# Substitutions in a minibinder against a Microthrixaceae EthD domain-containing protein

The target is an EthD domain-containing protein from Microthrixaceae.

Target sequence: MEKLVYLGWDASGGDGDALRDRLLGELAPALSAGGAVAVQVSVADGAVGGEGVFAFSSEGSPKDAVVSFWLEASADRAWAEALLAEAFATMHGYLVCESRPIVAPGPVQPGDRSAGASQITCIAARDDLTHAEFVARWQGEFCAAAIECQDTMAYVRNEVVRPLTDDAPDWWAIVEETFPLAALTDPEVFYDAVGDPERLAANQARLFEAVGELIDLSRVDARFYSEYRFDTDNRRVPR

Starting binder sequence: RRYRVRVEDAQTGEVVFDAILTPDELQDHFFNLFMAVGNSDSPYDLAYNIFIRDEEGRLVRHLRLIRRAPR

Here is the predicted structure of the unmutated complex.
Amino acid sequence: MEKLVYLGWDASGGDGDALRDRLLGELAPALSAGGAVAVQVSVADGAVGGEGVFAFSSEGSPKDAVVSFWLEASADRAWAEALLAEAFATMHGYLVCESRPIVAPGPVQPGDRSAGASQITCIAARDDLTHAEFVARWQGEFCAAAIECQDTMAYVRNEVVRPLTDDAPDWWAIVEETFPLAALTDPEVFYDAVGDPERLAANQARLFEAVGELIDLSRVDARFYSEYRFDTDNRRVPR
Amino acid sequence: RRYRVRVEDAQTGEVVFDAILTPDELQDHFFNLFMAVGNSDSPYDLAYNIFIRDEEGRLVRHLRLIRRAPR
């Protein structure tokens, strides 16, 4: 079973609630009916209120949604990509290897909005790093700092295996981090430093140092999303 | 090789930085910009558009950096 991640842009740059409704009402059910083992929709809808506290985009327009689904074999994805191409004006797809340093519980019912908000960050490495050096830093101090210096409720690593669509940006990692909703507008909540200015400064410094040692800072895409999971009895946990 | 980096206030269009940088200077500039924005005690939203052009003047990257006002 393989995880596929698609970054999507709506044609109009329009209403995130309308995009959410189409993705949940049309795309997710169609992916499940076509044979996806599980589906996850992350969309910048009204509940996350714009770009959040901290947003970057290397294309001038942040991705509007991130659609993840699991297939028995990613080679058999053409039908799913046809559905995604109807839903989005532009998309970039990636085959990924997922790991979960912090596991969140599944939804009470399929399609329920997950608690909090999910920051989904696409990362390109500094030019002077090999892939092995990138992975070591990413899954070492960078991940430790992200967990210890932020109020992180869930943390998902997606190591990019390869792009699945033409002209996809060369992202090496796609990271999903869930925060309390208050973190979108309150840096003290985001950096796990409520009422503690010294801790706020220390956590920001540590995290930004780890970021600078890893990431080509001119190539990042980060935004907050509402997450909707369609995890049913066919959800799988790798061994 | 060198890049022209132009940083504009996203609300007013005011140019707050415009320089030609090497790749290493570009990384240092972004690090310093992120630290300055992240550590700012400004009560207002901060928003910047960042344009990176190559030596031939082609726009090779366009980034937005946003820090929402606290609370």

All structures and effects on binding described here are computed predictions, not laboratory measurements.

## 1. F34I and G38F

With F34I and G38F in its helix, the binder is predicted to bind better, and this variant becomes the current lead. The starting design cannot be placed reliably on the target. In the variant, binder Ile34 rests against target Phe56 and Phe208, while binder Phe38 meets target Phe54, Phe190 and Tyr191. Replacing glycine plausibly steadies the helix and covers an aromatic patch, although the two substitutions cannot be credited separately.

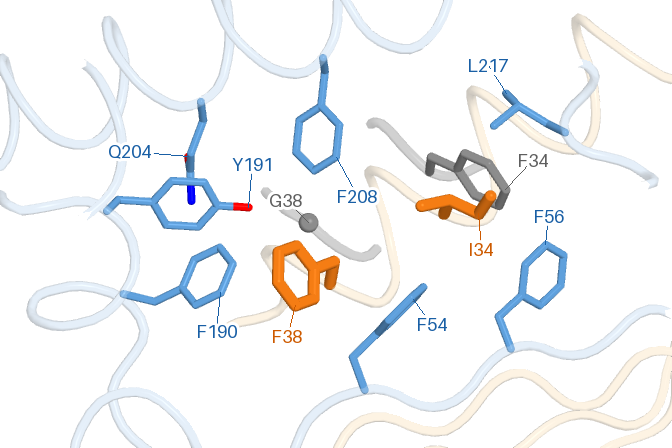
F34I and G38F near target Phe54, Phe56, Phe190, Tyr191 and Phe208, with old side chains in gray, new ones in orange and target residues in blue. The close-ups each come from a single predicted structure, whose polar contacts are dashed; a bond that most other predictions lack is treated as absent in the text.

## 2. F31G and L63P

The pair F31G and L63P is strongly disfavored by the calculation and is dropped. In the current lead, helix residue Phe31 contacts target Phe208 and Leu217, and Leu63, on the binder's fourth strand, lies against target Phe56, Ser57, Ser58 and Ser218. The variant has no dependable binding mode. Glycine removes a hydrophobic side chain and proline tends to distort a strand, so either could be responsible.

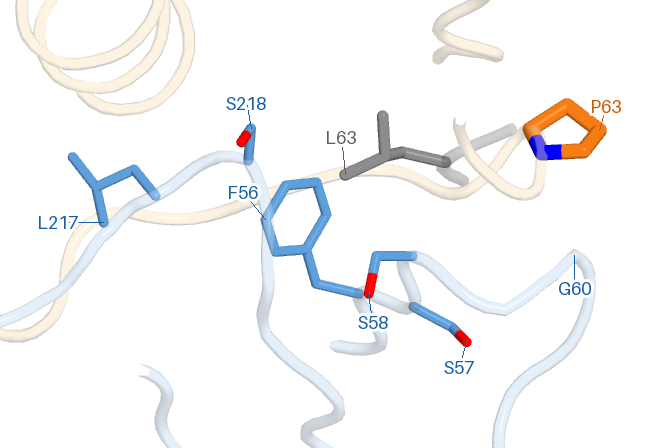
L63P, superimposed on the current lead's pose, beside target Phe56, Ser57, Ser58 and Ser218.

## 3. R61Y and L63M

Combining R61Y and L63M on the fourth strand has a strongly negative predicted effect, so the current lead stands. Binder Arg61 lies against target Arg219, and removing this meeting of like charges might seem helpful. Yet with tyrosine there and methionine replacing binder Leu63 beside target Phe56, the binder's placement becomes uncertain. This step alone does not show which substitution is at fault.

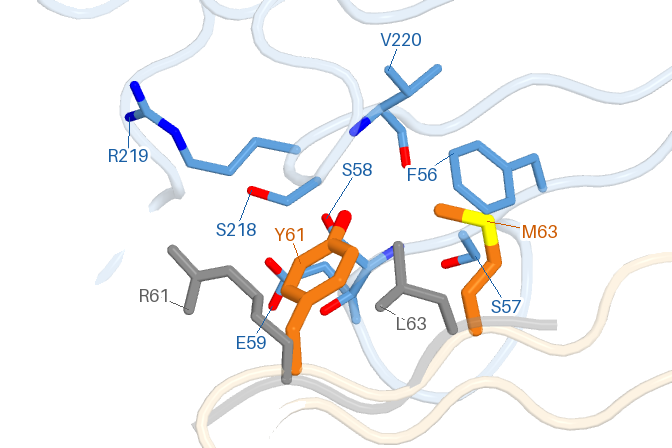
R61Y and L63M, overlaid on the current lead's pose, with target Phe56, Ser58, Ser218 and Arg219.

## 4. F30W

The helix substitution F30W leaves predicted binding about the same and is not retained. Binder Phe30 touches target Leu217 and Ser218, whereas tryptophan keeps only Leu217. Elsewhere, binder Phe31 reaches target Val211 and binder Arg68 gains a salt bridge to target Glu51, but binder Asn39 loses its hydrogen bond to target Gln204. The larger ring appears to offer no net advantage.

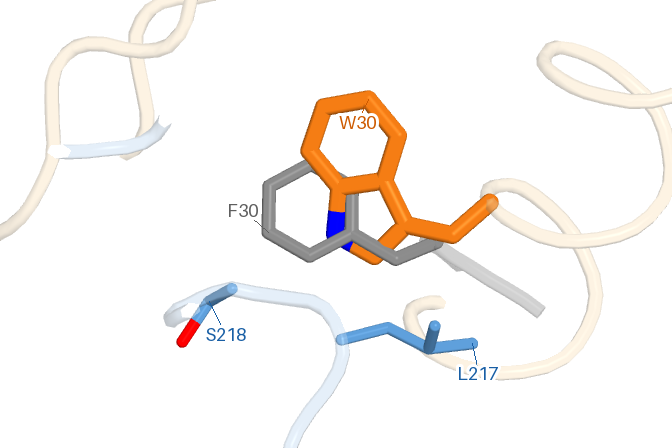
F30W next to target Leu217 and Ser218.

## 5. D41T and I66T

The variant carrying D41T and I66T is expected to be a much stronger binder, and both are carried forward. In a binder loop, Asp41 has no consistent partner, while Thr41 settles against target Pro187. On the fourth strand, Thr66 keeps the backbone hydrogen bond that isoleucine makes with target Ala55. Binder Phe30 also gains contact with target Phe56, although the hydrogen bond from binder Asn39 to target Gln204 disappears. Added packing, removal of a charge and a more polar strand surface could each contribute.

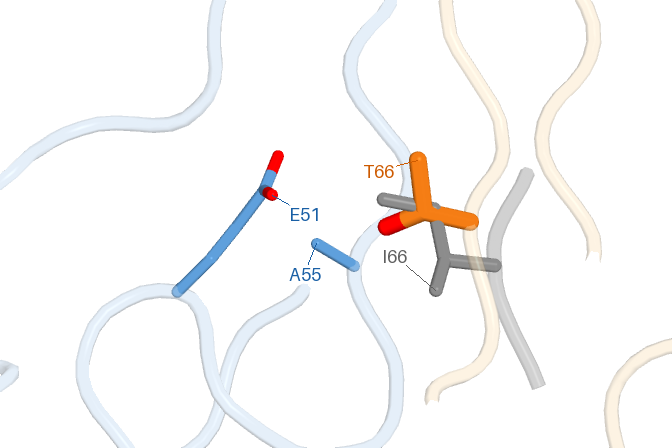
I66T with target Glu51 and Ala55.

## 6. R64I

On its own, R64I has a positive predicted effect and joins the current lead. Both residues at this fourth-strand position pair with target Ser57 through the backbone. Binder Arg67 gains a hydrogen bond to the backbone of target Leu184, while binder His62 loses its backbone bond with target Gly60. The contacts do not clearly explain the gain. One possibility is that β-branched isoleucine stabilizes the extended shape needed for strand pairing.

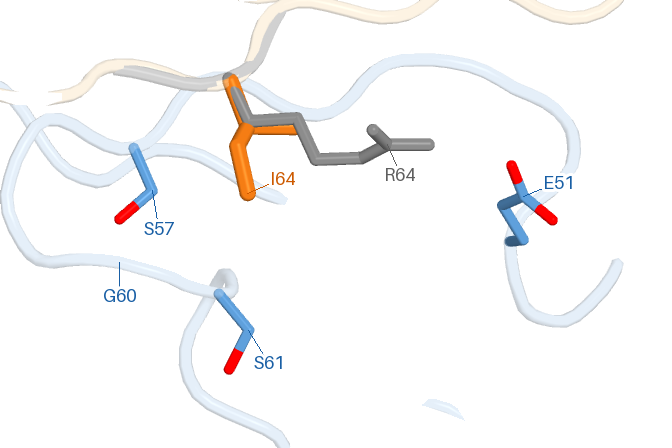
R64I near target Ser57, Gly60 and Ser61.

## 7. F38V and R67M

With F38V and R67M, the design is predicted to bind worse, and neither is kept. Binder Val38 still touches target Phe54 and Phe208 but, unlike phenylalanine, falls short of Phe190. Binder Met67 trades arginine's hydrogen bond to target Leu184 for contact with target Phe54. Nearby, binder Asn39 switches its hydrogen bond from target Tyr191 to Gln204. Poorer filling of the aromatic patch and the lost arginine bond are both plausible costs.

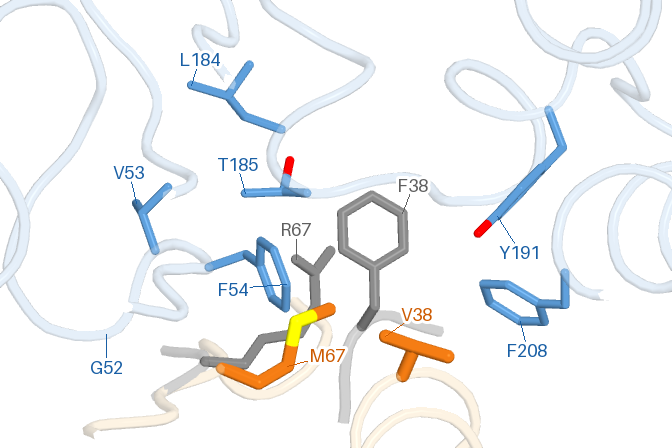
F38V and R67M among target Phe54, Leu184, Tyr191 and Phe208.

## 8. R61Y and L63S

The calculation strongly disfavors R61Y together with L63S, leaving the current lead in place. Binder Tyr61 hydrogen bonds to the backbone of target Ser218 but gives up arginine's contacts with target Ser58 and Arg219. Binder Ser63 retains target Phe56 and loses leucine's packing against Ser58 and Ser218. The helix also sheds contacts with target Phe208 and Gly212. R61Y is shared with step 3, which casts suspicion on it, but Leu63 changes in both cases.

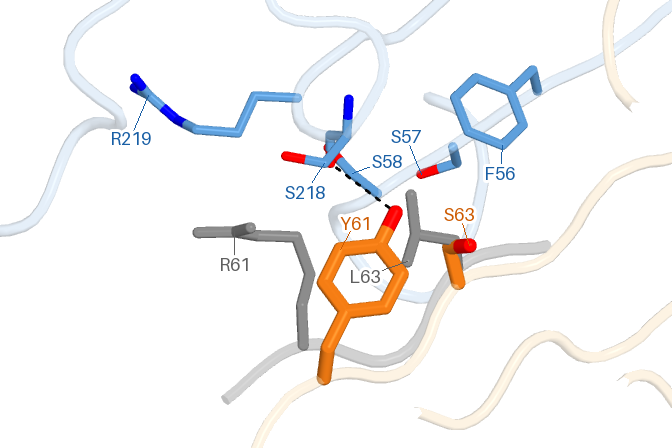
R61Y and L63S facing target Phe56, Ser58, Ser218 and Arg219.

## 9. I34V and L63Q

Introducing I34V and L63Q is expected to give a weaker binder, so the pair is set aside. The shorter binder Val34 keeps target Phe56 but loses Leu217. Binder Gln63 preserves leucine's contacts and adds hydrogen bonds to target Ser58 and the Ser218 backbone, while binder Phe30, Phe31 and Phe38 each lose some packing. The new bonds may not repay the cost of drawing an amide out of water and loosening the helix contacts.

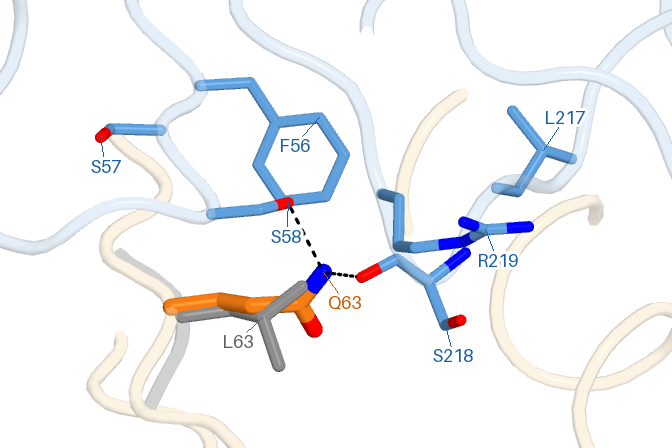
L63Q alongside target Phe56, Ser58 and Ser218.

## 10. V37S and R61W

The predicted effect of V37S with R61W is strongly negative, and the current lead is unchanged. Binder Val37, in the helix, normally covers target Phe54, while binder Arg61 contacts target Ser58 and Arg219 and hydrogen bonds to Ser218. No reliable complex emerges for the variant. Serine may be too small and polar for the aromatic surface, or tryptophan too bulky to replace a flexible arginine.

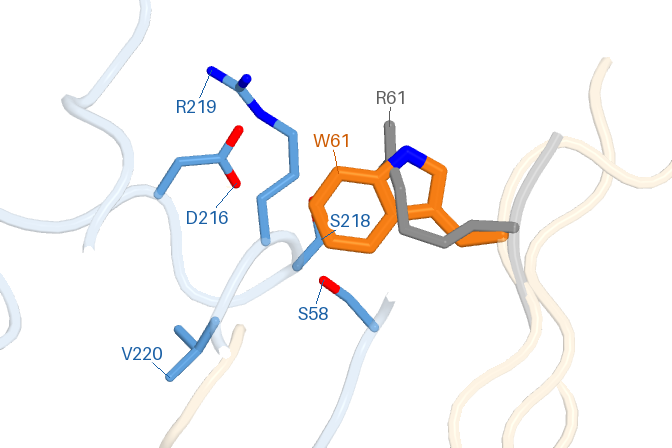
R61W, placed on the current lead's pose, near target Ser58, Asp216, Ser218 and Arg219.

## 11. M35R and L65F

A design with M35R in the helix and L65F on the fourth strand is predicted to bind far worse and is discarded. Binder residue 35 still meets target Phe208, and binder residue 65 still meets target Phe54 and Phe56. Surrounding contacts shift: binder Phe38 exchanges target Phe208 for Tyr191, and binder Ile34 leaves target Leu217. A charge beside the hydrophobic patch or crowding by the added ring could explain the loss, which the direct contacts do not.

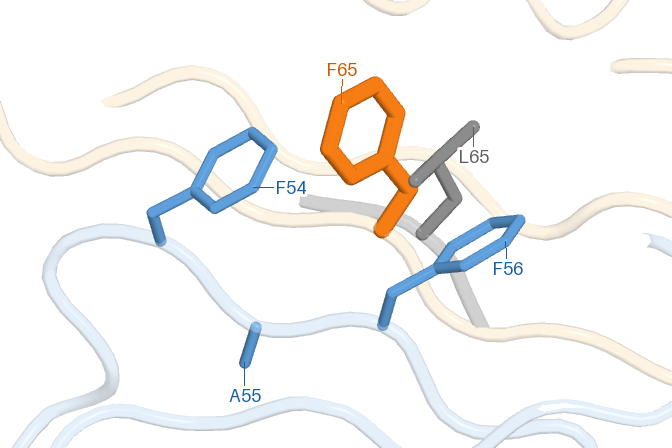
L65F against target Phe54, Ala55 and Phe56.

## 12. I52Q and R67L

Together, I52Q and R67L are heavily disfavored by the calculation and go no further. Ile52, on the binder's third strand, only grazes target Ser218, and binder Arg67 donates a hydrogen bond to the backbone of target Leu184. The variant cannot be positioned with confidence. A leucine side chain cannot supply that bond, and glutamine might disturb the binder's own packing, but the cause is unresolved.

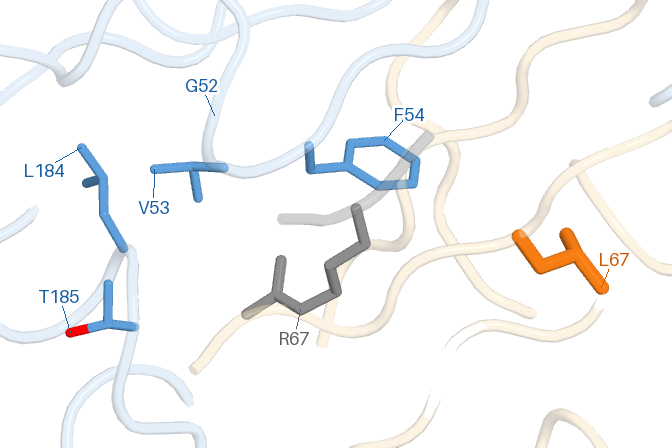
R67L, superimposed on the current lead's pose, with target Gly52, Phe54, Leu184 and Thr185.

## 13. F30L and F31L

The adjacent helix substitutions F30L and F31L are favored by the calculation, and both enter the current lead. Binder Leu30 keeps target Leu217 and Ser218 while letting go of Phe56. Binder Leu31 retains phenylalanine's contacts with target Phe208, Gly212 and Leu217 and adds Val211. Leucine may fit this surface more comfortably than a rigid ring, though the benefit cannot be assigned to one position.

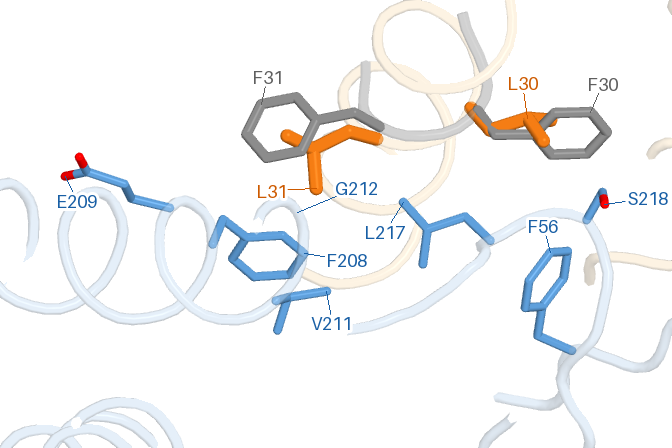
F30L and F31L beside target Phe208, Val211, Gly212, Leu217 and Ser218.

## 14. Q27V and L31M

With Q27V and L31M in the helix, the design is expected to be a much weaker binder and is not adopted. Binder Gln27 hydrogen bonds to the backbone of target Gly212, Ile215 and Leu217, where a helix gives way to a loop. Valine cannot make these bonds and only brushes Leu217. Binder Met31 keeps leucine's partners except target Gly212. Loss of the glutamine anchor seems the likelier cause, although it is not tested alone.

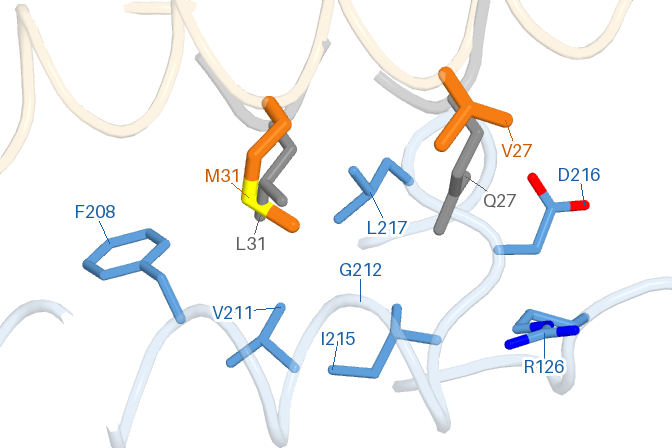
Q27V and L31M near target Phe208, Val211, Gly212, Ile215 and Leu217.

## 15. L63M and R71Y

The predicted effect of L63M with R71Y is neutral, so the current lead remains. Binder Met63 matches leucine's contacts with target Phe56, Ser58 and Ser218. At the binder's C terminus, Arg71 lies against target Glu51, whereas Tyr71 only skims target Thr185. Methionine thus seems acceptable at position 63, which points toward R61Y as the problem in step 3, albeit in a different sequence background.

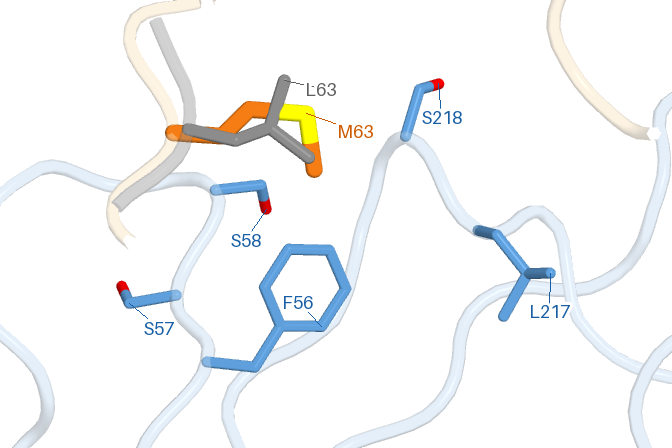
L63M with target Phe56, Ser58 and Ser218.

## 16. T66M and R68A

The fourth-strand pair T66M and R68A is predicted to bind about as well as the current lead and is not carried forward. Binder Met66 keeps the backbone bond to target Ala55 and adds packing there. Binder Ala68 still pairs with target Val53 but lacks arginine's bonds to target Gly49 and Gly52. The effects may cancel, or the surviving backbone pairing may matter more than either side chain.

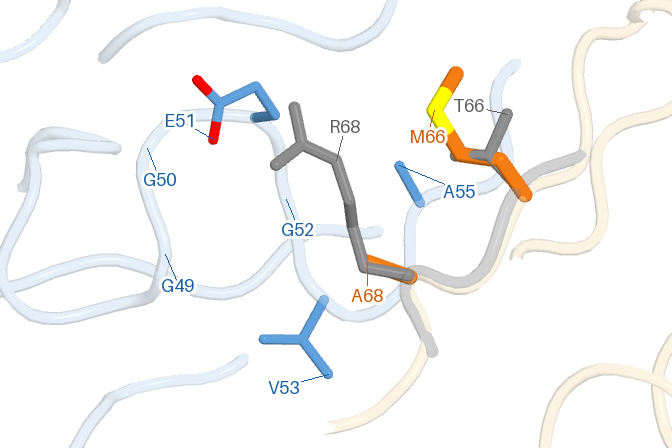
T66M and R68A along target Gly49, Gly52, Val53 and Ala55.

## 17. L65M

The single substitution L65M is neither favored nor disfavored by the calculation, and leucine stays. Both binder side chains lie against target Phe54 and Phe56, and only the contact between binder Asn39 and target Gln204 is lost. A flexible hydrophobic residue of similar size appears to serve equally well.

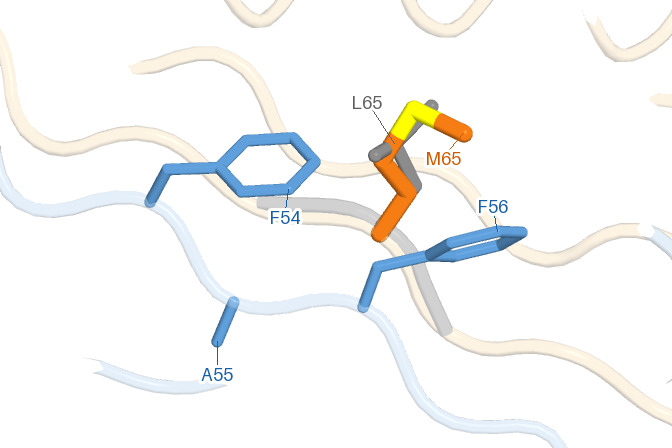
L65M beside target Phe54, Ala55 and Phe56.

## 18. L30V and L31S

For L30V with L31S, the predicted effect is negative, and both leucines are retained. Binder Val30 holds target Leu217 but loses Ser218. Binder Ser31 makes only glancing contact with target Phe208 and Leu217 and no longer reaches Val211 or Gly212. Binder Ile34 gains target Phe208, apparently too little to compensate for leaving this hydrophobic surface less well covered.

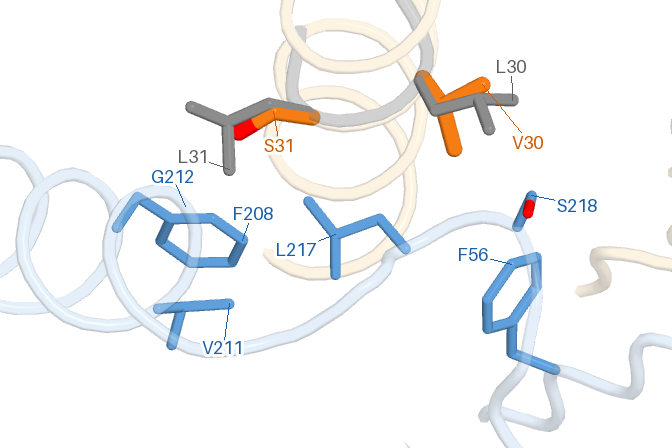
L30V and L31S opposite target Phe208, Val211, Gly212, Leu217 and Ser218.

## Final design and target preferences

The best design overall is that of step 13, which carries F30L, F31L, F34I, G38F, D41T, R64I and I66T. It has a confidently modelled interface and is predicted to bind far better than the starting design.

Final binder sequence: RRYRVRVEDAQTGEVVFDAILTPDELQDHLLNLIMAVFNSTSPYDLAYNIFIRDEEGRLVRHLILTRRAPR

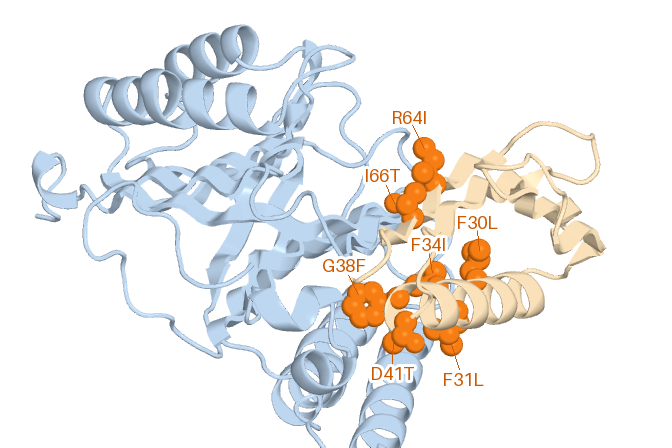
The whole final complex, with the target in pale blue, the binder in pale orange and side chains that differ from the start as orange spheres.

The predictions favor a hydrophobic helix face laid across target Phe54, Phe56, Phe190, Phe208 and Leu217. On the binder, the preferred combination is leucine at 30 and 31, isoleucine at 34, nonpolar residues at 35 and 37, and phenylalanine at 38. Polar binder residues flank this face: Gln27 bonds to the target backbone, Asn39 bonds to target Tyr191, and Thr41 rests on target Pro187.

They also favor a binder strand whose backbone, at positions 64, 66, 68 and 69, pairs with the target from Gly52 to Ser57. Isoleucine is preferred to arginine at 64, while 66 and 68 appear more permissive. Binder positions 63 and 65 suit leucine or methionine. Arginine is the safer choice at 61 and 67, since every variant replacing either fares worse, though always alongside another substitution.

With the same caution about paired changes, the predictions argue against shrinking the central hydrophobic side chains, placing polar or charged groups among them, removing the Gln27 amide, adding aromatic bulk at 61 or 65, and putting glycine in the helix or proline in the pairing strand.